The target was the phage ABA sandwich domain-containing protein from the Bacillus cereus group.

Target sequence: MTNREIDNLVAEKILEWDEKDFAMMALLTGTNPDFSPSTRMQDAELIKIKLSDNFTFELNTKGKDKEAIFWSKDTETGFGGSDETEAMAICLAGLKAVGTDLSEVA

Starting nanobody (VHH), numbered sequentially along the chain: QVQLQESGGGLVQAGGSLRLSCAVSGIAVSRASMYWYRQAPGKQRELVAIIIIFDMIAYADSAKGRFTISRDNTKNTVYLQMDNLKPEDTAVYYCNAHRRRVDYWGQGTQVTVSS

In silico complex, binder last:
Amino acid sequence: MTNREIDNLVAEKILEWDEKDFAMMALLTGTNPDFSPSTRMQDAELIKIKLSDNFTFELNTKGKDKEAIFWSKDTETGFGGSDETEAMAICLAGLKAVGTDLSEVA
Amino acid sequence: QVQLQESGGGLVQAGGSLRLSCAVSGIAVSRASMYWYRQAPGKQRELVAIIIIFDMIAYADSAKGRFTISRDNTKNTVYLQMDNLKPEDTAVYYCNAHRRRVDYWGQGTQVTVSS
Repeated sequence: MTNREIDNLVAEKILEWDEKDFAMMALLTGTNPDFSPSTRMQDAELIKIKLSDNFTFELNTKGKDKEAIFWSKDTETGFGGSDETEAMAICLAGLKAVGTDLSEVA
Repeated sequence: QVQLQESGGGLVQAGGSLRLSCAVSGIAVSRASMYWYRQAPGKQRELVAIIIIFDMIAYADSAKGRFTISRDNTKNTVYLQMDNLKPEDTAVYYCNAHRRRVDYWGQGTQVTVSS
């Protein structure tokens, strides 16, 4: 999956933007919103904030990789994502935590 | 039940300021996309400002630099600060909450800007 595909999934699946939100932002800005959680940590932090009601967050460094884990407060299940960058690791973990199937895209 | 109540409209001289409030019940403003629209007599309703989930904000060209949308999650209220008002800003202003393909509307508040 490309970074843009991940960014769009985060907006849709985690932040719950729908087609009206995308269309109205584009109408006013003349372009799609500059939202890049896969590459910008300030945008990736929004994922941690959105999920904090239902999850706790853990970040581990394993060699050159970052491992992000969202732990469900209800079930204590962990949803993990790994990447060389923290921002992408957070995106992947967050998408798994909300039930997005990444296997069909990869 | 979701309800939106606009307030803060009124008559103001050109160059003046008003702050509109949209008090929301039944849904958290932090979990909805919030919009301000306006409709002048004889014109179509037009989008003025957006604040969507996680404070992604945009403005219509006519509002940029003069209007500021914000929200207070503890009061469950969205604001539109309107500065340097012009007669062409005269309209009924509507608050809209959008979530999961459903739109909720307030009754509107009149803003009248005299020269």

Every structure here was computed, and every effect reflects a prediction model's rating of the interface, not a measurement.

The first step made the edits Y35K/A58Y, in the nanobody's CDR1 and CDR2 loops. The starting design had no reliable placement on the target, so neither old residue had identifiable partners. The modelled interaction got weaker. The variant could not be placed with confidence either, leaving no contacts to explain the result, and the starting design was kept.

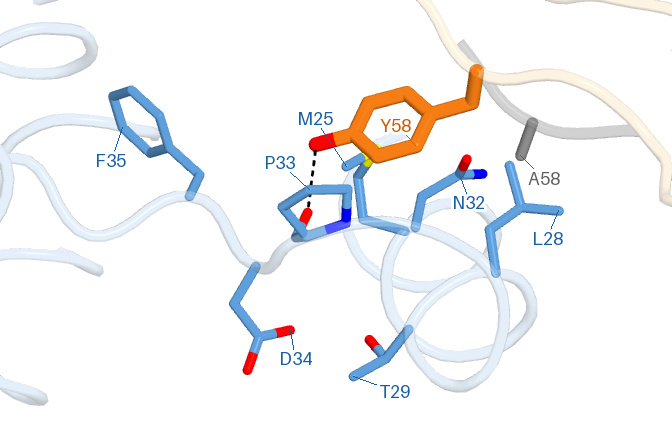
The A58Y edit is shown near target Met25, Leu28 and Phe35, with the old side chain gray, the new one orange and target residues blue. Throughout, dashed lines are the polar contacts of just the one model drawn; some don't hold up in repeat predictions, and the text doesn't count them.

Step two, S33Y/I50Q, enlarged a small CDR1 residue and made an aliphatic CDR2 residue polar, again at positions with no known partners. The pair was predicted to be deleterious and was dropped. The binding mode remained uncertain, so no structural reason could be given.

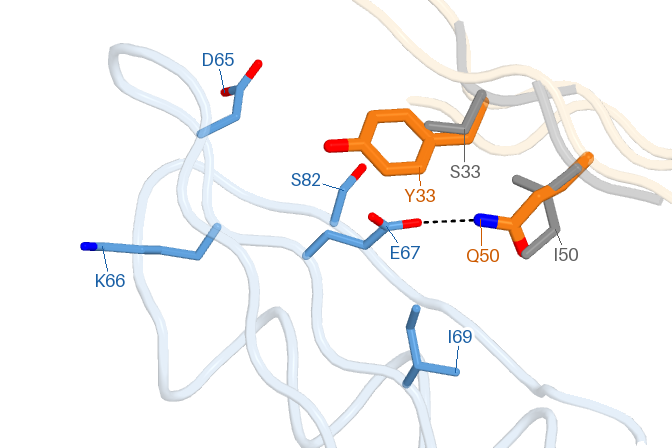
S33Y/I50Q is shown near target Asp65, Lys66, Glu67 and Ile69, with the old binder laid onto the new pose.

In step three, F54S exchanged a CDR2 aromatic ring with no assigned contacts for a small hydroxyl side chain. The edit was predicted to be neutral and was not retained. With neither version settled on the target, this said little about what the position needed.

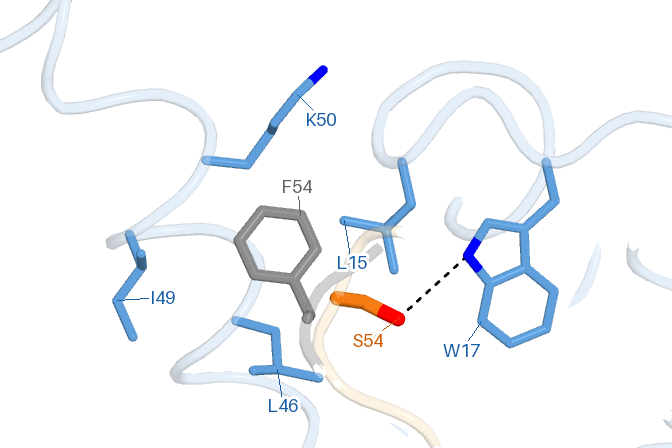
F54S is shown with target Leu15, Trp17, Leu46, Ile49 and Lys50.

Step four, I52F/I53Q, replaced two adjacent CDR2 isoleucines, also without defined partners, with an aromatic residue and an amide. The result was a large predicted gain, and the variant became the best design so far. The nanobody now took up a well-defined position. Its Phe52 lay against target Trp17, Asp21 and Met25, while its Gln53 formed hydrogen bonds with target Lys50 and the backbone of target Leu15. The ring probably supplied a broad packing surface, and the amide offered polar bonds that an isoleucine side chain cannot make, but this step did not separate their contributions.

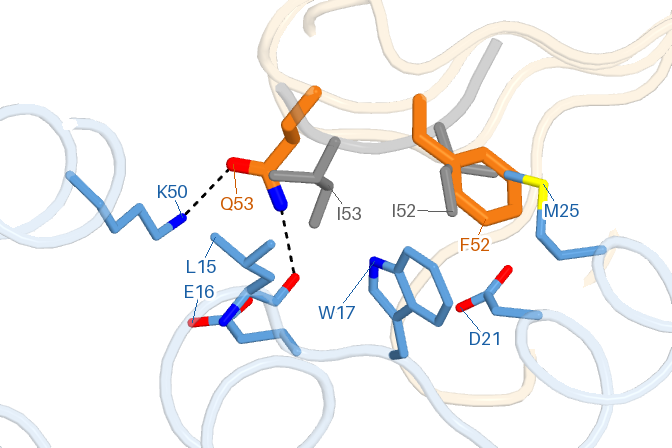
I52F/I53Q is shown among target Leu15, Trp17, Asp21, Met25 and Lys50.

Step five applied I50Q/R101K to this new background. Binder Ile50 had rested on target Met24, Met25 and Leu28. Arg101, in CDR3, had formed a salt bridge with target Glu19 and met target Asp18 through packing and a backbone hydrogen bond. A predicted loss followed, and the edits were set aside. Gln50 no longer reached target Met25, Lys101 lacked the salt bridge, and binder Met56 came away from target Leu15. Placing an amide on a hydrophobic patch was a plausible cost, although either edit could have been responsible.

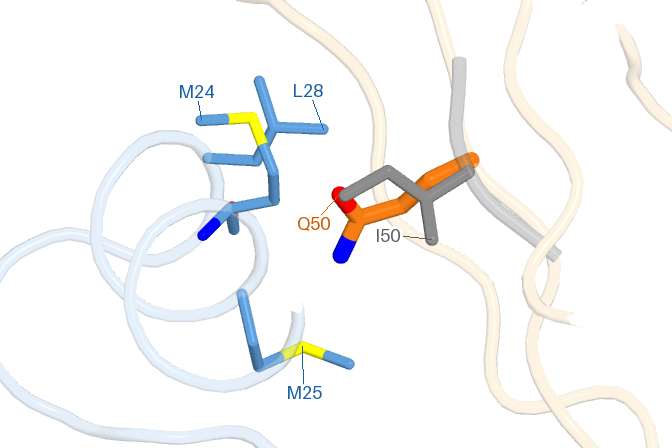
I50Q is shown beside target Met24, Met25 and Leu28.

In step six, F52A/H98Y removed the ring that lay on target Trp17, Asp21 and Met25, and enlarged a CDR3 histidine that had hydrogen-bonded to target Asp18 and packed against Asp18 and Lys20. The modelled interaction got much weaker, and the variant was discarded. It could no longer be placed reliably. Lost packing at position 52, crowding at position 98, or both might have unseated it.

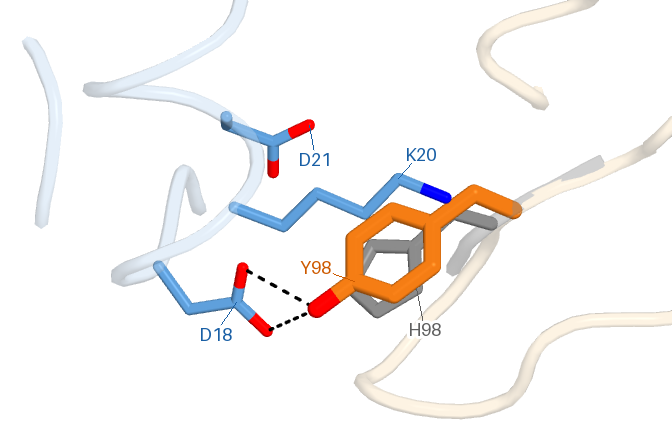
H98Y is shown with target Asp18, Lys20 and Asp21.

Step seven, F54L, changed a binder residue that now sat against target Leu15, Leu46, Ile49 and Lys50. The predicted interaction was essentially unchanged, and Phe54 stayed. Leucine held on to target Leu46 and Lys50, while binder Ala58 gained contact with target Met25. A smaller hydrophobic side chain apparently sufficed here, perhaps helped by the new packing elsewhere.

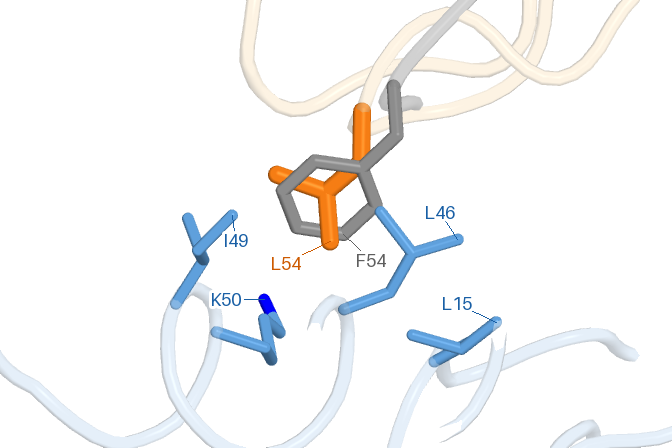
F54L is shown against target Leu15, Leu46, Ile49 and Lys50.

The edits of step eight were Y59K/H98Y. Tyr59, in CDR2, had only grazed target Leu28, while binder His98 had engaged target Asp18 and Lys20. The combination was predicted to be strongly deleterious and was rejected. Once more, no dependable binding mode emerged. Because H98Y was shared with step six and Tyr59 was peripheral, suspicion fell on the bulkier ring at position 98, though that edit was not tested alone.

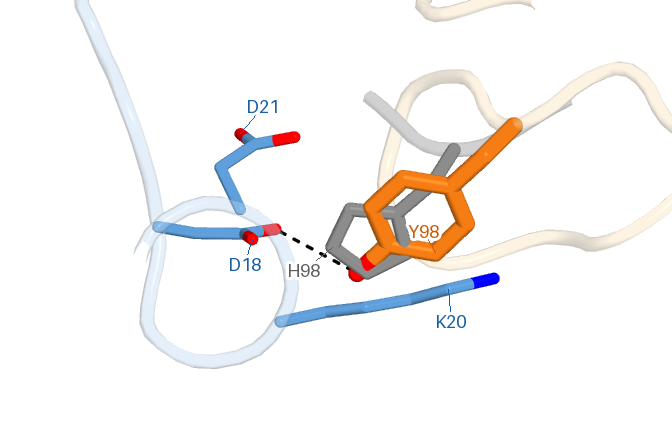
H98Y is shown in this variant near target Asp18, Lys20 and Asp21.

Step nine, R31I, removed a CDR1 arginine that had formed a salt bridge with target Asp53 while lying close to the like charge of target Lys50. The modelled interaction got stronger, making this the best design so far. Ile31 made no persistent contact with the target, and binder Met56 lost its packing on target Trp17, so added contacts did not account for the gain. Relief of repulsion from the lysine may have been worth more than the salt bridge that was given up.

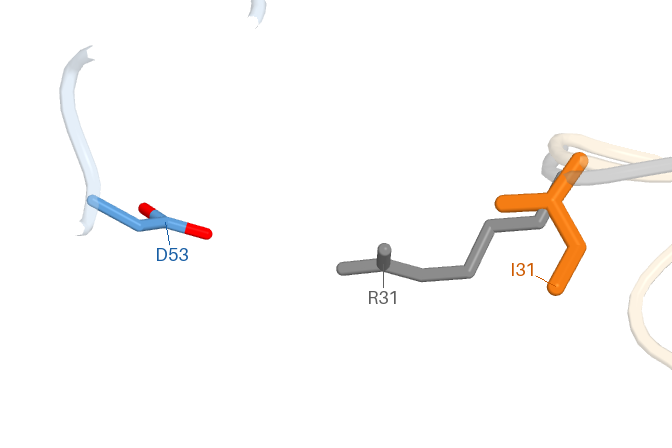
R31I is shown with target Asp53.

In step ten, S33Y/F52A moved aromatic bulk from CDR2 to CDR1. Binder Ser33 had hydrogen-bonded to target Asp21, and Phe52 had covered target Trp17, Asp21 and Met25. The predicted loss was large, and neither edit was kept. Tyr33 packed against target Trp17 and Asp21 and formed hydrogen bonds to Trp17 and the Leu15 backbone, but Ala52 had no lasting partner. The new tyrosine contacts apparently could not replace what the serine and phenylalanine had provided together.

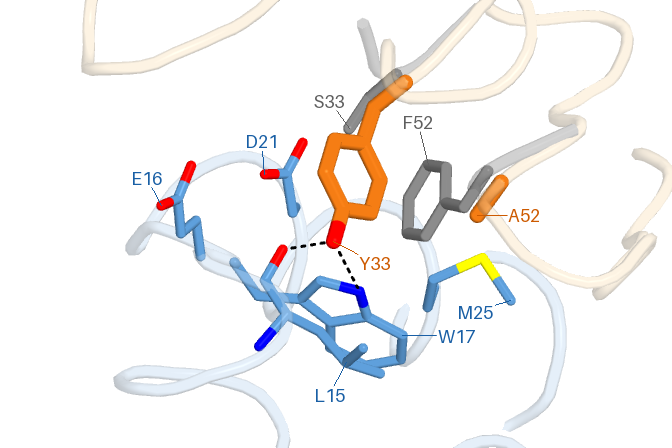
S33Y/F52A is shown among target Leu15, Trp17, Asp21 and Met25.

Step eleven made F52L alone, keeping a hydrophobic side chain where the ring had met target Trp17, Asp21 and Met25. This was predicted to be strongly deleterious, so Phe52 remained. Leucine still touched target Trp17 and Met25 but missed Asp21. Binder Met56 shifted from target Leu15 to Trp17, and binder Ala58 picked up target Met25. This single edit showed how much the prediction depended on Phe52, and suggested that the size and flat face of the ring mattered beyond its hydrophobicity.

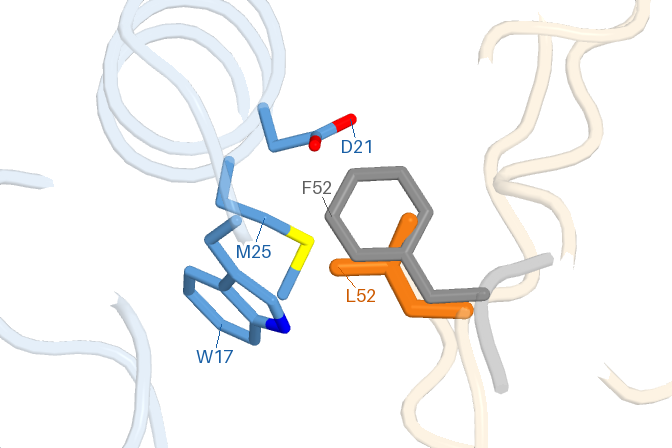
F52L is shown against target Trp17, Asp21 and Met25.

Step twelve, Y35W/F52W, enlarged two binder aromatics. Tyr35 had lain against target Lys20 and Met24 and hydrogen-bonded to Asp21, which Phe52 also touched along with target Trp17 and Met25. The modelled interaction became much weaker, and the pair was dropped. Both tryptophans preserved the packing partners, and Trp52 added a hydrogen bond to target Asp21. However, the bond from position 35 disappeared, as did that between binder Gln53 and target Lys50. The larger rings may have disturbed a closely fitted polar network.

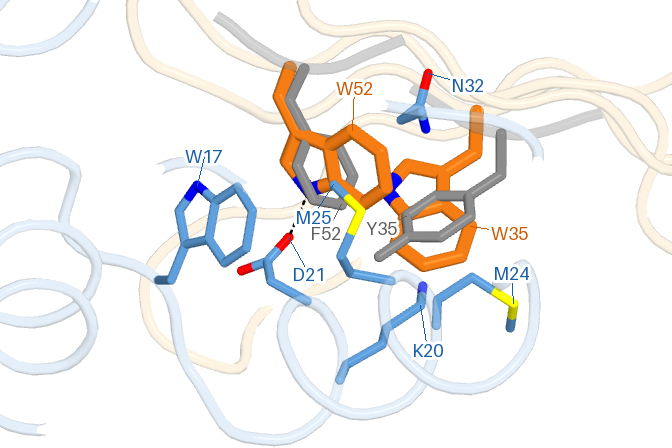
Y35W/F52W is shown with target Trp17, Lys20, Asp21, Met24 and Met25.

In step thirteen, F54W/D103P altered the ring that contacted target Leu15, Leu46, Ile49 and Lys50, together with a CDR3 aspartate that had formed a salt bridge with target Lys20. A large predicted loss left the best design so far unchanged. The variant had no trustworthy placement, so the cause was uncertain. Proline removed the charge and could have distorted the loop, while tryptophan might have been too large for its site.

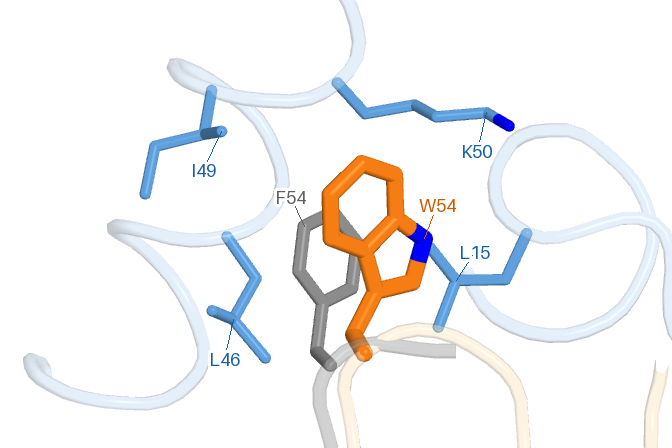
F54W is shown near target Leu15, Leu46, Ile49 and Lys50, with the variant laid onto the earlier design's pose.

Step fourteen made R101K by itself, at the arginine that contacted target Asp18 and paired with target Glu19. The edit was predicted to be neutral and was not carried forward. Lysine preserved the backbone hydrogen bond to target Asp18 but gave up the packing and the salt bridge, which therefore seemed to contribute little. In hindsight, I50Q was the likelier source of the loss in step five.

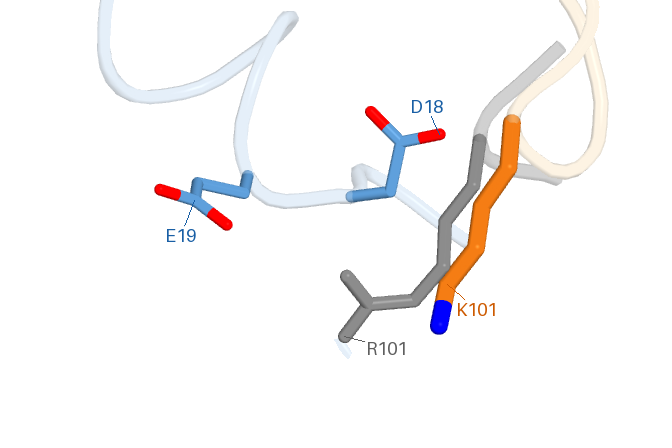
R101K is shown beside target Asp18 and Glu19.

Step fifteen, S33T/Y35W, changed both CDR1 residues that hydrogen-bonded to target Asp21, including the tyrosine that lay on target Lys20 and Met24. The modelled interaction got far weaker, and both edits were abandoned. Thr33 maintained its hydrogen bond, whereas Trp35 retained only the packing. Elsewhere, binder Asn96 lost its bond to target Lys20, and binder Arg99 came near the like charge of target Lys50. As in step twelve, loss of the tyrosine hydroxyl and added bulk were plausible causes, although a cost from threonine's extra methyl group could not be excluded.

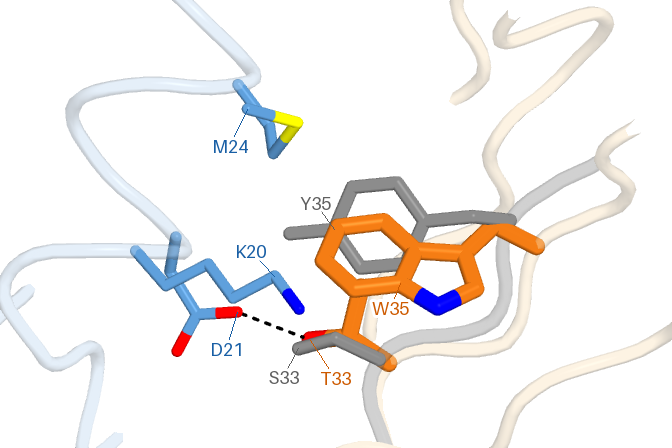
S33T/Y35W is shown with target Lys20, Asp21 and Met24.

In step sixteen, I50L/M56I reshaped two hydrophobic CDR2 residues. Ile50 had touched target Met24, Met25 and Leu28, and Met56 had touched target Leu15 and Phe35. The pair was predicted to be beneficial and gave a new best design so far. Leu50 kept the same partners, Ile56 lay against target Trp17 and Phe35, and the binder's framework residue Leu47 gained contact with target Leu27. A closer fit between nonpolar surfaces was the likely reason, with the credit belonging to the edits jointly.

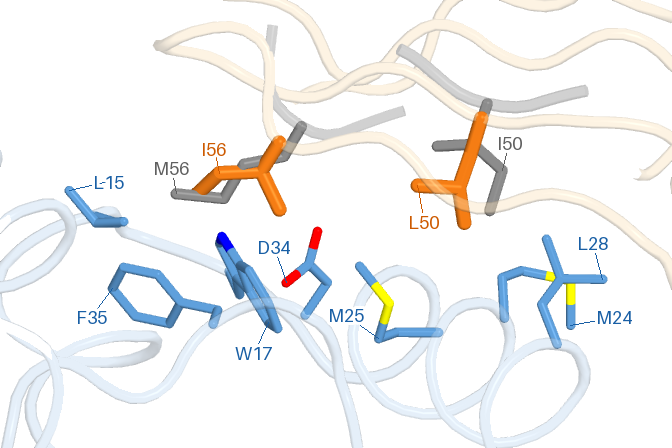
I50L/M56I is shown among target Leu15, Trp17, Met24, Met25, Leu28 and Phe35.

Step seventeen, L50V/H98N, shortened both the leucine on target Met24, Met25 and Leu28 and the histidine on target Asp18 and Lys20. The outcome was a predicted loss, so Leu50 and His98 stayed. Valine reached only target Leu28. Asn98 hydrogen-bonded to target Asp18 and Asp21 and still lay against Lys20, but no longer packed against Asp18. The added polar bond may have been too little to offset the thinner packing at the two positions.

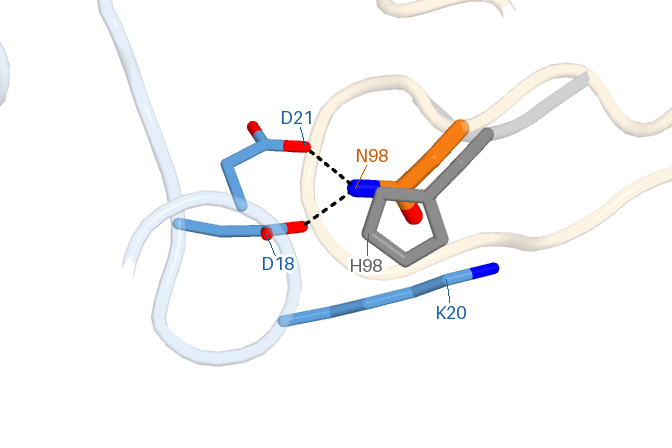
H98N is shown with target Asp18, Lys20 and Asp21.

Step eighteen, Y35I, put a branched aliphatic residue in place of the tyrosine that lay on target Lys20 and Met24 and bonded to Asp21. The modelled interaction got weaker, and the edit was not kept. Ile35 touched only target Met24. Binder Phe52 also gained contact with that methionine, but the hydrogen bond from binder Gln53 to target Lys50 and the salt bridge from binder Arg99 to target Glu16 were lost. Consistent with the tryptophan variants, the position seemed to need both a ring and a hydroxyl able to reach the aspartate.

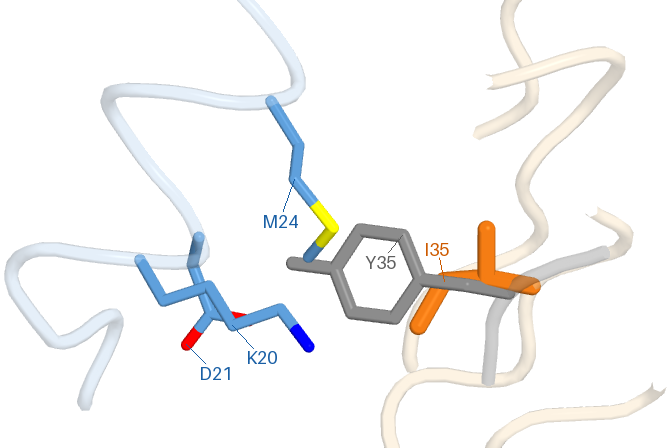
Y35I is shown beside target Lys20, Asp21 and Met24.

The best design overall came from step sixteen and carried R31I/I50L/I52F/I53Q/M56I. It showed a large predicted gain over the starting nanobody and had a confidently modelled interface.

Final sequence: QVQLQESGGGLVQAGGSLRLSCAVSGIAVSIASMYWYRQAPGKQRELVALIFQFDIIAYADSAKGRFTISRDNTKNTVYLQMDNLKPEDTAVYYCNAHRRRVDYWGQGTQVTVSS

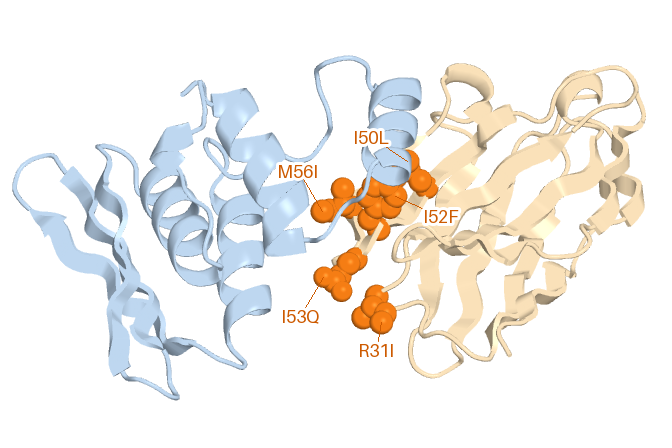
The whole final complex is shown with the target pale blue, the binder pale orange and the side chains that differ from the start as orange spheres.

Against this target, the predictions favored a binder with closely fitted hydrophobic contacts and a polar network beside them. The clearest preference was for phenylalanine at position 52, against target Trp17, Asp21 and Met25. Binder Leu47, Leu50 and Ala58 covered the helical patch of target Met24, Met25, Leu27 and Leu28, and Ile56 extended the packing to target Trp17 and Phe35. Position 54 was more tolerant, accepting phenylalanine or leucine. On the polar side, the favored design directed the hydroxyls of Ser33 and Tyr35 at target Asp21, Gln53 at target Lys50, His98 at target Asp18, Arg99 at target Glu16, and Asn96 and Asp103 at target Lys20. Arginine and lysine served about equally at position 101.

The predictions argued against arginine at binder position 31, near target Lys50, and against trading the rings of Phe52 and Tyr35 for aliphatic side chains. Less certainly, because the evidence came from paired edits, they also disfavored tryptophan at position 35 or 52, a polar or shorter residue at 50, tyrosine at 98 and proline at 103.